Side-chain recognition between a minibinder and a corrinoid adenosyltransferase

The target was a corrinoid adenosyltransferase from the Microgenomates group, possibly a single domain of the full protein.

Target sequence: MSITTKTGDKGYTSVAGRRVKKDSKIIEAIGTIDELQAIIEEVEIQKDLYEIMGAIACGNKITNYELRITNLENEIEKLEKKLKPVTKFLIFKKEKARKLNWVRTVVRRAERKVVALRNYKLRITNYELIVIYLNRLSDYFYLLARLREDASSR

Its site comprised a helical face, including Ile30, Asp34 and the stretch from Lys47 to Cys58, a strand-and-loop segment from Thr13 to Arg19, and a loop from Gly59 to Asn64. A 91-residue minibinder addressed this site with its second, third and fourth helices.

Starting binder sequence: GKSKKEIIKEVEKFIDSVDKDDSSESKKMRKLFKKEFKKNLKEAKSEKDKEEVLKMFKFAFKKAISEKITNEEEFESAVNIFLGIYLVQNL

Computed backbone of the complex, before any changes:
């Protein structure tokens, strides 16, 4: 699954010039975000995820992230206006909706992995914004899944 | 092995060879890039780790410059994206 868990000397590997244990929280977070960028089709979201991985590994600043969060919140609002409130038990059956719900679950796992990095937050510039972005991203994919479940096509 | 000062001079030579733009925007972008490079080089303990930081940052700078970005914030974002790409491709 994750390329960051390659065989190496005595259970360590190198991340951005730093020796870390292969099962470290840093590697787990980067590996989960890597999985997420691989299953998401939206190129601009893929770019955001690469930038997040760089920030976690290198401590580099993420620019304009407040705007990116605001833009995502605006898209969420638009989707919510198209959808009826949930009043029934919902199971995703359509193939496209199920895939989007799968993406949502990987986003939620990535969020948990980044939250687990709280002891590194002084090193990770924009840590709080990264957590917020991932939280909104899971909501976005949930609403997309709902939209595609309501669609007439398969 | 090479001192951190020697490695920093090597990066400065690399930057000069890849980016010939004398504009104030380009100078700001190079200054920011060097700041982030020095921060990451400081964390590298072994010669192998220093080499990895050097290779990673050279890749990201060369790729970001090839995008012909003139906005400082967009350039910083591009560098960070290519650092992330290098990370997952070389781990």
């Amino acid at each position: 699954m994750s390329i960051t868990t390659k065989t190496g000397d005595k259970g360590y590997t190198s991340v951005a010039g730093r020796r870390v244990k292969k099962d470290s929280k840093i590697i787990e977070a980067i590996g989960t975000i890597d999985e997420l960028q691989a299953i998401i089709e939206e190129v601009e979201i893929q770019k955001d995820l690469y930038e997040i991985m760089g920030a976690i590994a290198c401590g580099n600043k993420i620019t304009n992230y407040e705007l990116r969060i605001t833009n995502l919140e605006n898209e969420i609002e638009k989707l919510e206006k198209k959808l009826k409130p949930v009043t029934k038990f919902l199971i995703f059956k359509k193939e496209k909706a199920r895939k989007l719900n799968w993406v949502r679950t990987v986003v939620r796992r990535a969020e948990r992995k980044v939250v687990a990095l709280r002891n590194y937050k002084l090193r990770i510039t924009n840590y709080e914004l990264i957590v917020i972005y991932l939280n909104r991203l899971s909501d976005y994919f949930y609403l997309l899944a709902r939209l595609r479940e309501d669609a007439s096509s398969r | 092995g090479k001192s951190k000062k020697e490695i920093i001079k090597e990066v400065e030579k690399f930057i000069d060879s890849v980016d010939k733009d004398d504009s104030s925007e380009s100078k700001k972008m190079r200054k920011l890039f060097k700041k982030e490079f020095k921060k990451n080089l400081k964390e590298a303990k072994s010669e192998k780790d220093k080499e990895e930081v050097l290779k990673m940052f050279k890749f990201a700078f060369k790729k970001a410059i090839s995008e012909k970005i003139t906005n400082e914030e967009e350039f910083e974002s591009a560098v960070n994206i290519f650092l992330g790409i290098y990370l997952v491709q070389n781990l």

All structures and binding outcomes described here were estimated by computation, and none was measured. Each trial made substitutions in the best binder so far, called the incumbent, and was compared with it.

Trial 1. Leu83 to Asn and Leu91 to Met made the modelled interaction much weaker. Leu83, in helix 4, had grazed target Cys58 and Asn60, and Asn83 kept only the faint contact with Asn60. The terminal Met91 reached target Ile30, while binder Glu36 lost touch with target Asn60. A polar amide may have suited position 83 poorly, though these small contact changes hardly explained so large a loss.

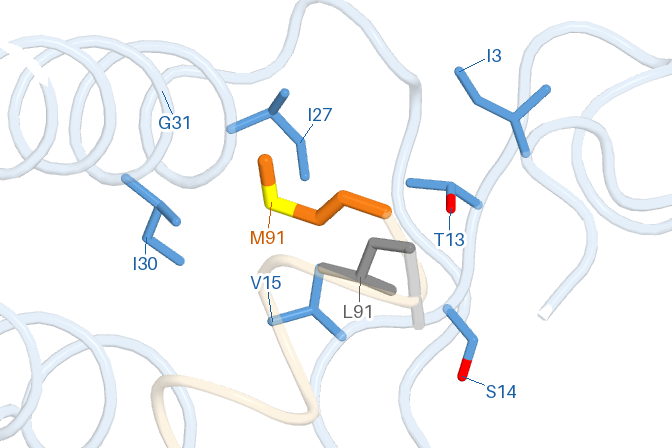
Leu91 to Met near target Ser14, Val15 and Ile30, with the old side chain gray, the new one orange and target residues blue. Only one of the repeated predictions is pictured each time, with dashes for its possible hydrogen bonds; the text counts only contacts that most of the models share.

Trial 2. With Glu43 to Arg and Ala44 to Leu, predicted affinity fell sharply, and the binder could no longer be placed reliably. Glu43, in helix 2, had rested against target Arg18, and the loop residue Ala44 had skimmed target Gly17. Charge repulsion between the arginines or crowding by leucine could have been responsible. The starting design remained the incumbent.

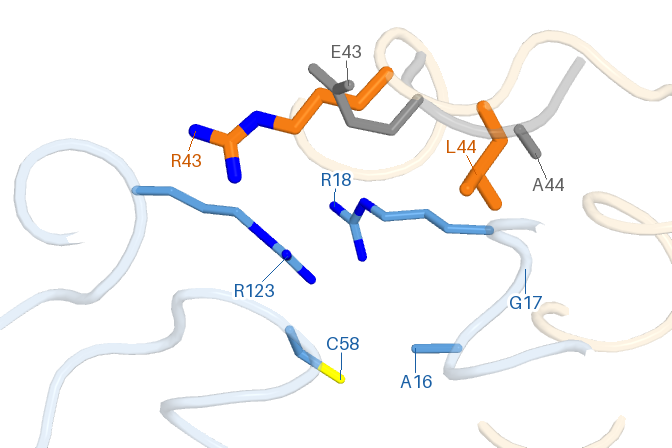
Glu43 to Arg and Ala44 to Leu, laid onto the earlier pose beside target Gly17 and Arg18.

Trial 3. Asn40 to Gln and Lys45 to His were predicted to diminish binding. Asn40, in helix 2, had hydrogen-bonded to the backbone of target Cys58, whereas the longer glutamine bonded to that of target Ala16. His45 gave up lysine's light loop contact with target Gly17. Elsewhere, binder Glu43 gained a salt bridge with target Arg123, and binder Met56 left Cys58. The shorter amide may have fitted the Cys58 region better.

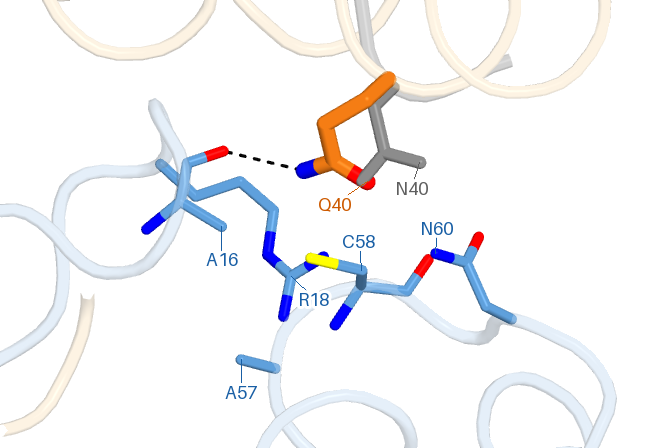
Asn40 to Gln near target Ala16 and Cys58.

Trial 4. The predicted effect of Lys39 to Arg and Glu43 to Asn, both in helix 2, was positive. Lys39 had hydrogen-bonded to the backbone of target Gly59. Arginine, whose guanidinium can donate in several directions, kept that bond and added bonds to target Asn60 and the Cys58 backbone. Asn43 lay against target Arg18 as glutamate had. The richer network was a plausible source of the gain, although neither substitution was tested alone. Both were carried into the new incumbent.

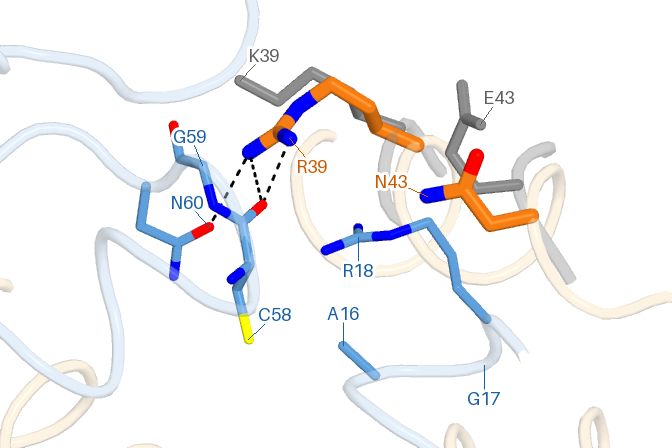
Lys39 to Arg and Glu43 to Asn with target Arg18, Cys58, Gly59 and Asn60.

Trial 5. Glu73 to Asp and Gly84 to Phe were expected to hurt badly, and no dependable binding arrangement emerged. In helix 4, Glu73 had hydrogen-bonded to target Asn64, and Gly84 had sat close to target Tyr50 and Gly54. Glycines let helices approach closely, so a phenyl ring may simply have found no room there.

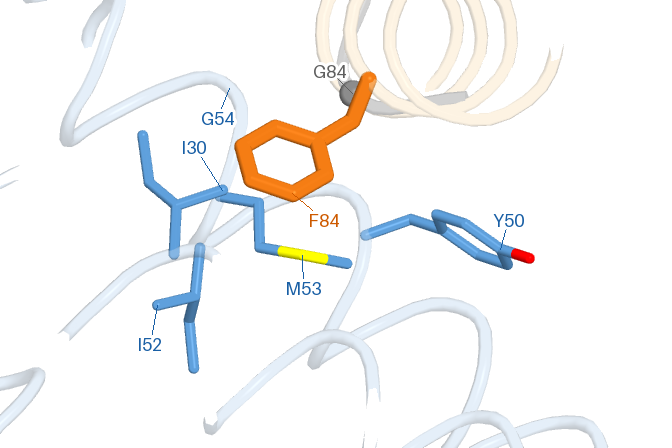
Gly84 to Phe, laid onto the earlier pose near target Tyr50, Met53 and Gly54.

Trial 6. Predicted affinity fell with Lys45 to Tyr and Glu73 to Leu. Tyr45 leaned on target Arg19, where lysine had only brushed Gly17. Leu73 made a main-chain hydrogen bond to target Thr63, but its side chain could not replace glutamate's bond to Asn64. A hydrocarbon may have been ill suited to this polar loop, though the tyrosine could equally have carried the cost.

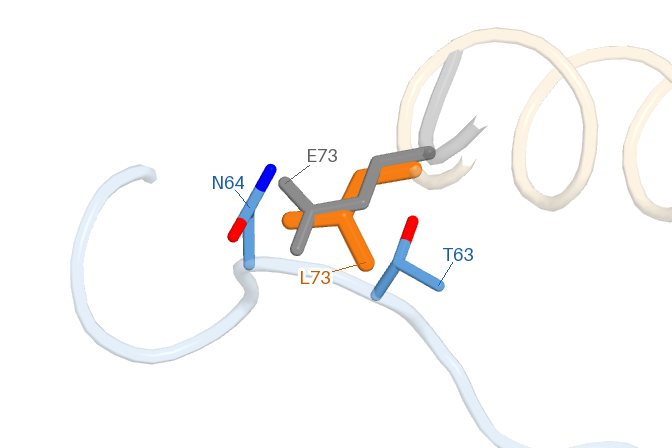
Glu73 to Leu beside target Thr63 and Asn64.

Trial 7. After Asp49 to Asn and Ile81 to Phe, the modelled interaction was weaker. Asp49, in helix 3, had lain against target Gly17 and Arg19. Asparagine left Arg19 and hydrogen-bonded to target Ser14 and the Gly17 backbone. In helix 4, Phe81 added target Tyr50 to isoleucine's contact with Lys47, but binder Asn80 lost its hydrogen bond to target Glu51. That loss, or removing a negative charge beside Arg19, may have outweighed the additions.

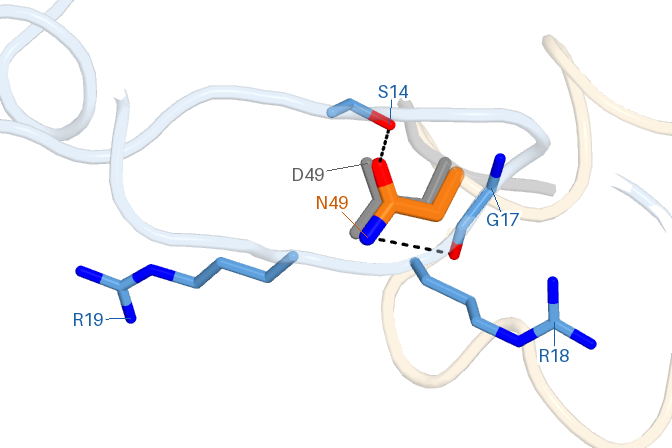
Asp49 to Asn near target Ser14, Gly17 and Arg19.

Trial 8. Glu73 to Asp and Leu83 to Ile had a negative predicted effect. Asp73 engaged target Thr63 instead of Asn64, and Ile83 pressed against target Gly54 and Cys58. However, binder Leu87 lost target Ile30 and Met53, and binder Asn80 lost its bond to target Glu51, suggesting that the branched isoleucine shifted helix 4. Because a binding pose survived with Asp73, Phe84 became the likelier cause of the collapse in trial 5.

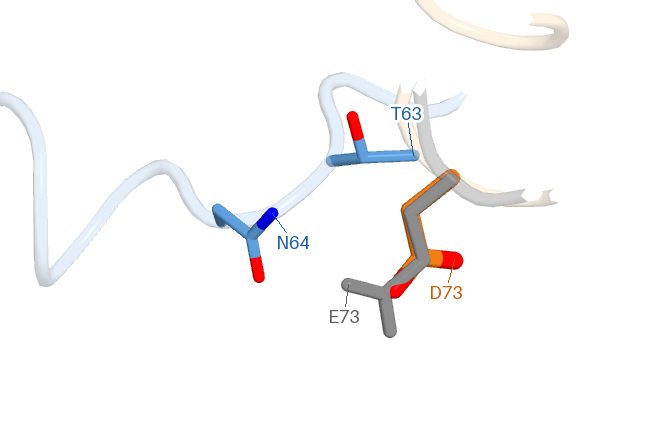
Glu73 to Asp beside target Thr63 and Asn64.

Trial 9. Ile81 to Ala and Leu87 to Ala were predicted to diminish binding greatly. Leu87, late in helix 4, had filled a hydrophobic patch of target Val15, Ile30, Met53 and Ala57, of which alanine just reached Ala57. Ala81 retained only glancing contacts around target Lys47, and the bond from binder Asn80 to target Glu51 disappeared. Reduced burial of nonpolar surface probably accounted for much of the loss.

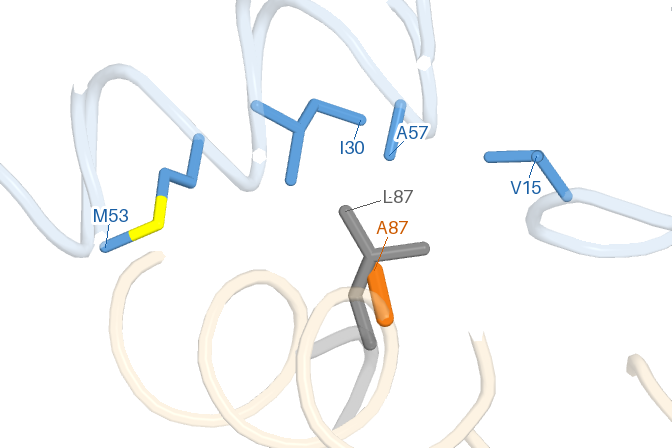
Leu87 to Ala against target Val15, Ile30, Met53 and Ala57.

Trial 10. For Ala44 to Leu and Ile85 to Leu, the predicted effect was strongly negative, with the binder's position left uncertain. Ile85, in helix 4, had rested on target Tyr50, and exchanging it for an isomer was chemically mild. Leu44 had also been present when the pose dissolved in trial 2, which hinted that the loop beside target Gly17 could not accept bulk.

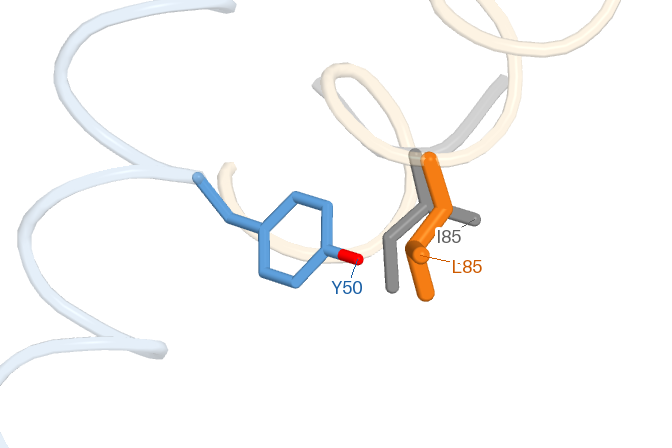
Ile85 to Leu beside target Tyr50.

Trial 11. Glu36 to Arg and Ile81 to Arg were predicted to boost binding. Arg36, in helix 2, met target Asn60 as glutamate had. Arg81 kept the contact with target Lys47 and extended to Glu51, where its positive charge may have been favorable, although no salt bridge appeared. Binder Asn80 gained contact with target Ala55. Hydrogen bonds from binder Asn80 to target Glu51 and binder Glu73 to target Asn64 were lost, as was binder Leu87's contact with target Met53, so contacts explained the gain only partly. Both arginines joined the incumbent.

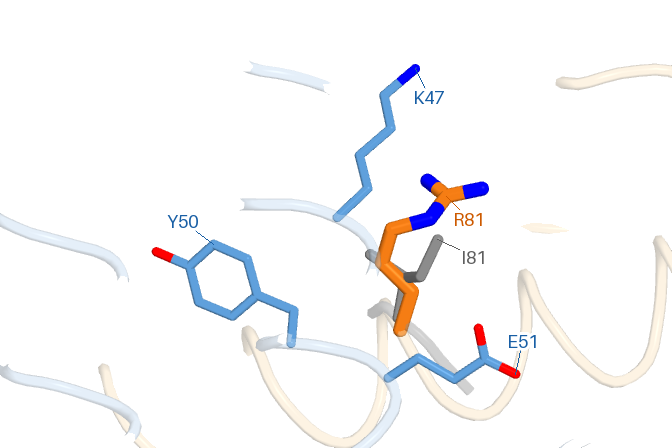
Ile81 to Arg near target Lys47, Tyr50 and Glu51.

Trial 12. The modelled interaction weakened with Lys48 to Thr and Leu83 to Thr. Lys48, in helix 3, had made only a marginal contact with target Thr7, and threonine made no lasting one. Thr83 touched target Gly54 instead of Cys58, binder Asn40 lost its bond to the Cys58 backbone, and binder Leu87 moved from target Ile30 to Ala57. Like isoleucine, threonine branches near the backbone and may have unsettled the neighboring fit.

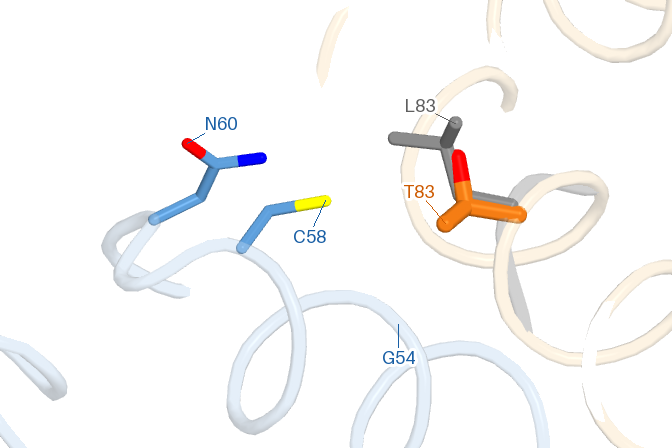
Leu83 to Thr near target Gly54, Cys58 and Asn60.

Trial 13. Predicted affinity dropped steeply with Arg39 to Lys and Leu83 to Arg. Lys39 kept none of arginine's hydrogen bonds to target Cys58, Gly59 and Asn60. Arg83 touched Cys58 and bonded to Asn60, but binder Asn40 and Asn43 parted from target Cys58 and Arg18, respectively. Since lysine had engaged Gly59 in the starting design, Arg83 may have helped to displace helix 2.

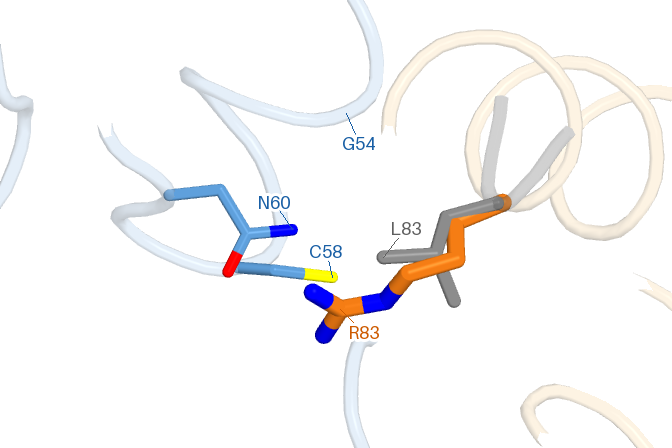
Leu83 to Arg near target Gly54, Cys58 and Asn60.

Trial 14. Leu83 to Met and Val88 to Ser left predicted affinity essentially unchanged. Methionine, also long and nonpolar, preserved the contact with target Cys58. Near the end of helix 4, Ser88 exchanged valine's packing against target Asp34, Tyr50 and Met53 for a hydrogen bond to Asp34. Binder Leu87 shifted from target Ile30 to Met53 and Ala57. These trades apparently balanced, and the incumbent was retained.

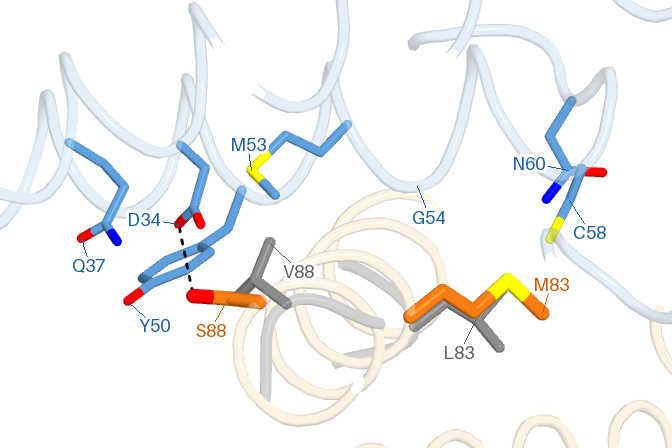
Val88 to Ser and Leu83 to Met with target Asp34, Tyr50, Met53 and Cys58.

Trial 15. Arg39 to Tyr and Val53 to Lys were expected to hurt. Tyrosine merely brushed target Gly59 and Arg123, forfeiting arginine's hydrogen bonds. In helix 3, Lys53 bonded to the backbone of target Ala16, which valine had only grazed, while binder Asp49 lost target Arg19. Binder Asn40 gained a bond to target Asn60, but the new bonds seemingly could not replace the arginine network.

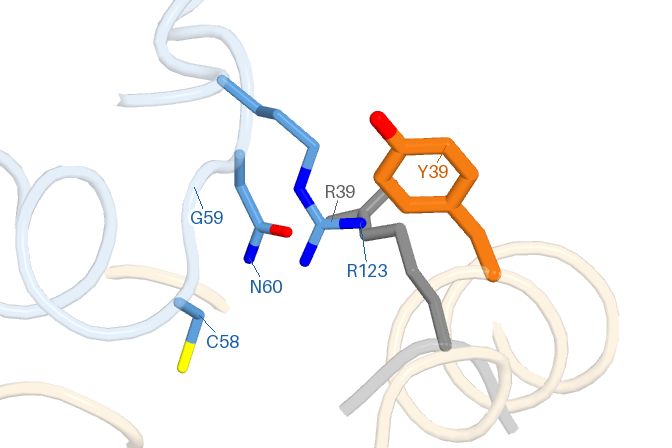
Arg39 to Tyr near target Cys58, Gly59, Asn60 and Arg123.

Trial 16. Asn43 to Leu and Asn80 to His made the modelled interaction far weaker. Leu43 still lay against target Arg18. Asn80, in helix 4, had hydrogen-bonded to target Asn60 and the Lys61 backbone while touching Glu51 and Ala55. Histidine kept Asn60 and Glu51 but lost Lys61 and Ala55, and binder Arg39 lost its bond to target Cys58. The ring was probably too bulky for a niche that fitted an amide.

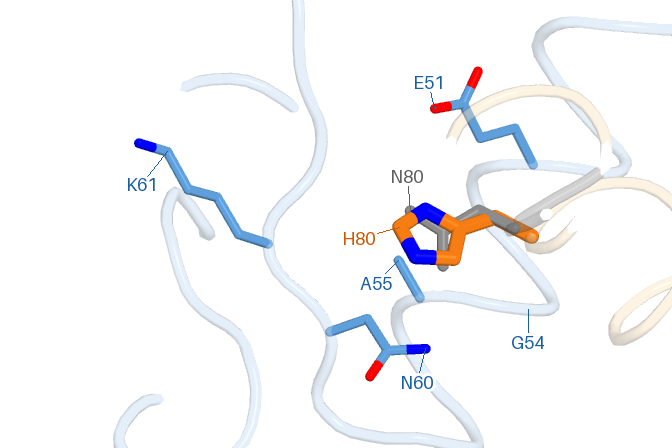
Asn80 to His among target Glu51, Ala55, Asn60 and Lys61.

Trial 17. The predicted effect of Glu73 to Ser and Glu76 to Asp, both in helix 4, was about neutral. Ser73 kept the main-chain bond to target Thr63 and added a bond to Asn64. The shorter Asp76 largely withdrew from Thr63, while binder Ser77 gained a hydrogen bond to it. This edge appeared to accept alternative polar arrangements, and the incumbent stood.

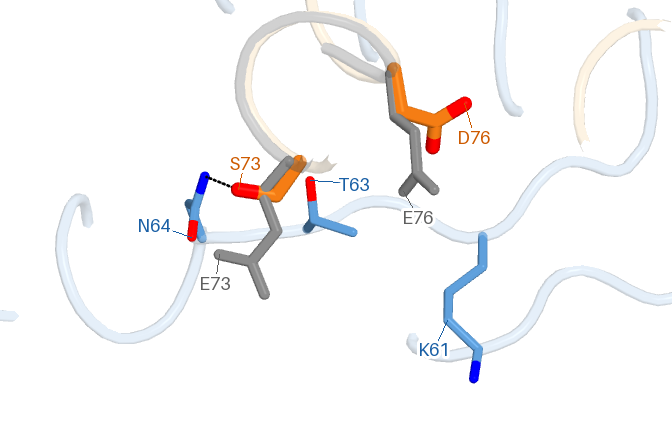
Glu73 to Ser and Glu76 to Asp beside target Lys61, Thr63 and Asn64.

Trial 18. With Asn40 to Ile and Arg81 to Asp, predicted affinity fell heavily, and no credible pose remained. Isoleucine's side chain could not reproduce asparagine's hydrogen bond to the target Cys58 backbone. Aspartate would have put a negative charge near target Glu51, where arginine had rested. Either change could have been disruptive.

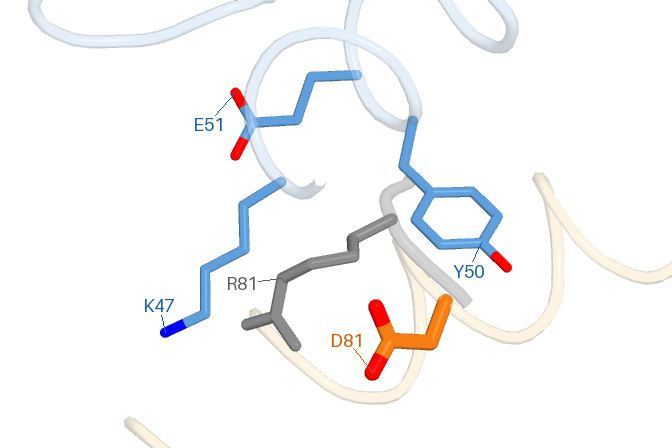
Arg81 to Asp near target Lys47, Tyr50 and Glu51.

The best design overall came from trial 11 and carried Glu36 to Arg, Lys39 to Arg, Glu43 to Asn and Ile81 to Arg. Its interface was modelled with confidence, and its predicted binding was far stronger than that of the starting design.

Final binder sequence: GKSKKEIIKEVEKFIDSVDKDDSSESKKMRKLFKKRFKRNLKNAKSEKDKEEVLKMFKFAFKKAISEKITNEEEFESAVNRFLGIYLVQNL

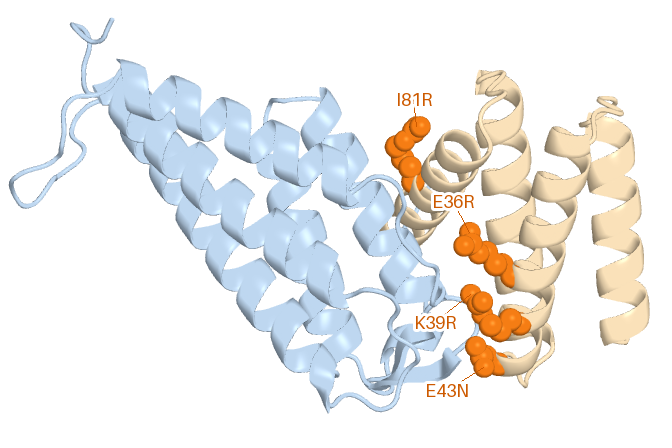
The whole final complex, with the target pale blue, the binder pale orange and side chains that differ from the start as orange spheres.

Because substitutions came in pairs, preferences at single positions remained inferences. Around target Cys58 to Lys61, the predictions favored well-fitted hydrogen-bonding groups: arginine at binder position 39 and asparagine at 40 and 80. On the helical face they favored leucine at 87 for the patch around target Val15 and Ile30, leucine or methionine at 83 against target Cys58, and arginine at 81 beside target Glu51, introduced together with arginine at 36. Aspartate at 49 and asparagine at 43 accompanied the best design near target Arg19 and Arg18. Binder positions 73, 76 and 88 appeared to tolerate some smaller polar residues.

The predictions disfavored bulk at binder positions 44, 80 and 84, trimming Leu87, polar or beta-branched residues at 83, and like charges facing target Arg18 or Glu51. Above all, they favored preserving the polar network and the hydrophobic contacts together, since a new contact seldom compensated for disturbing either.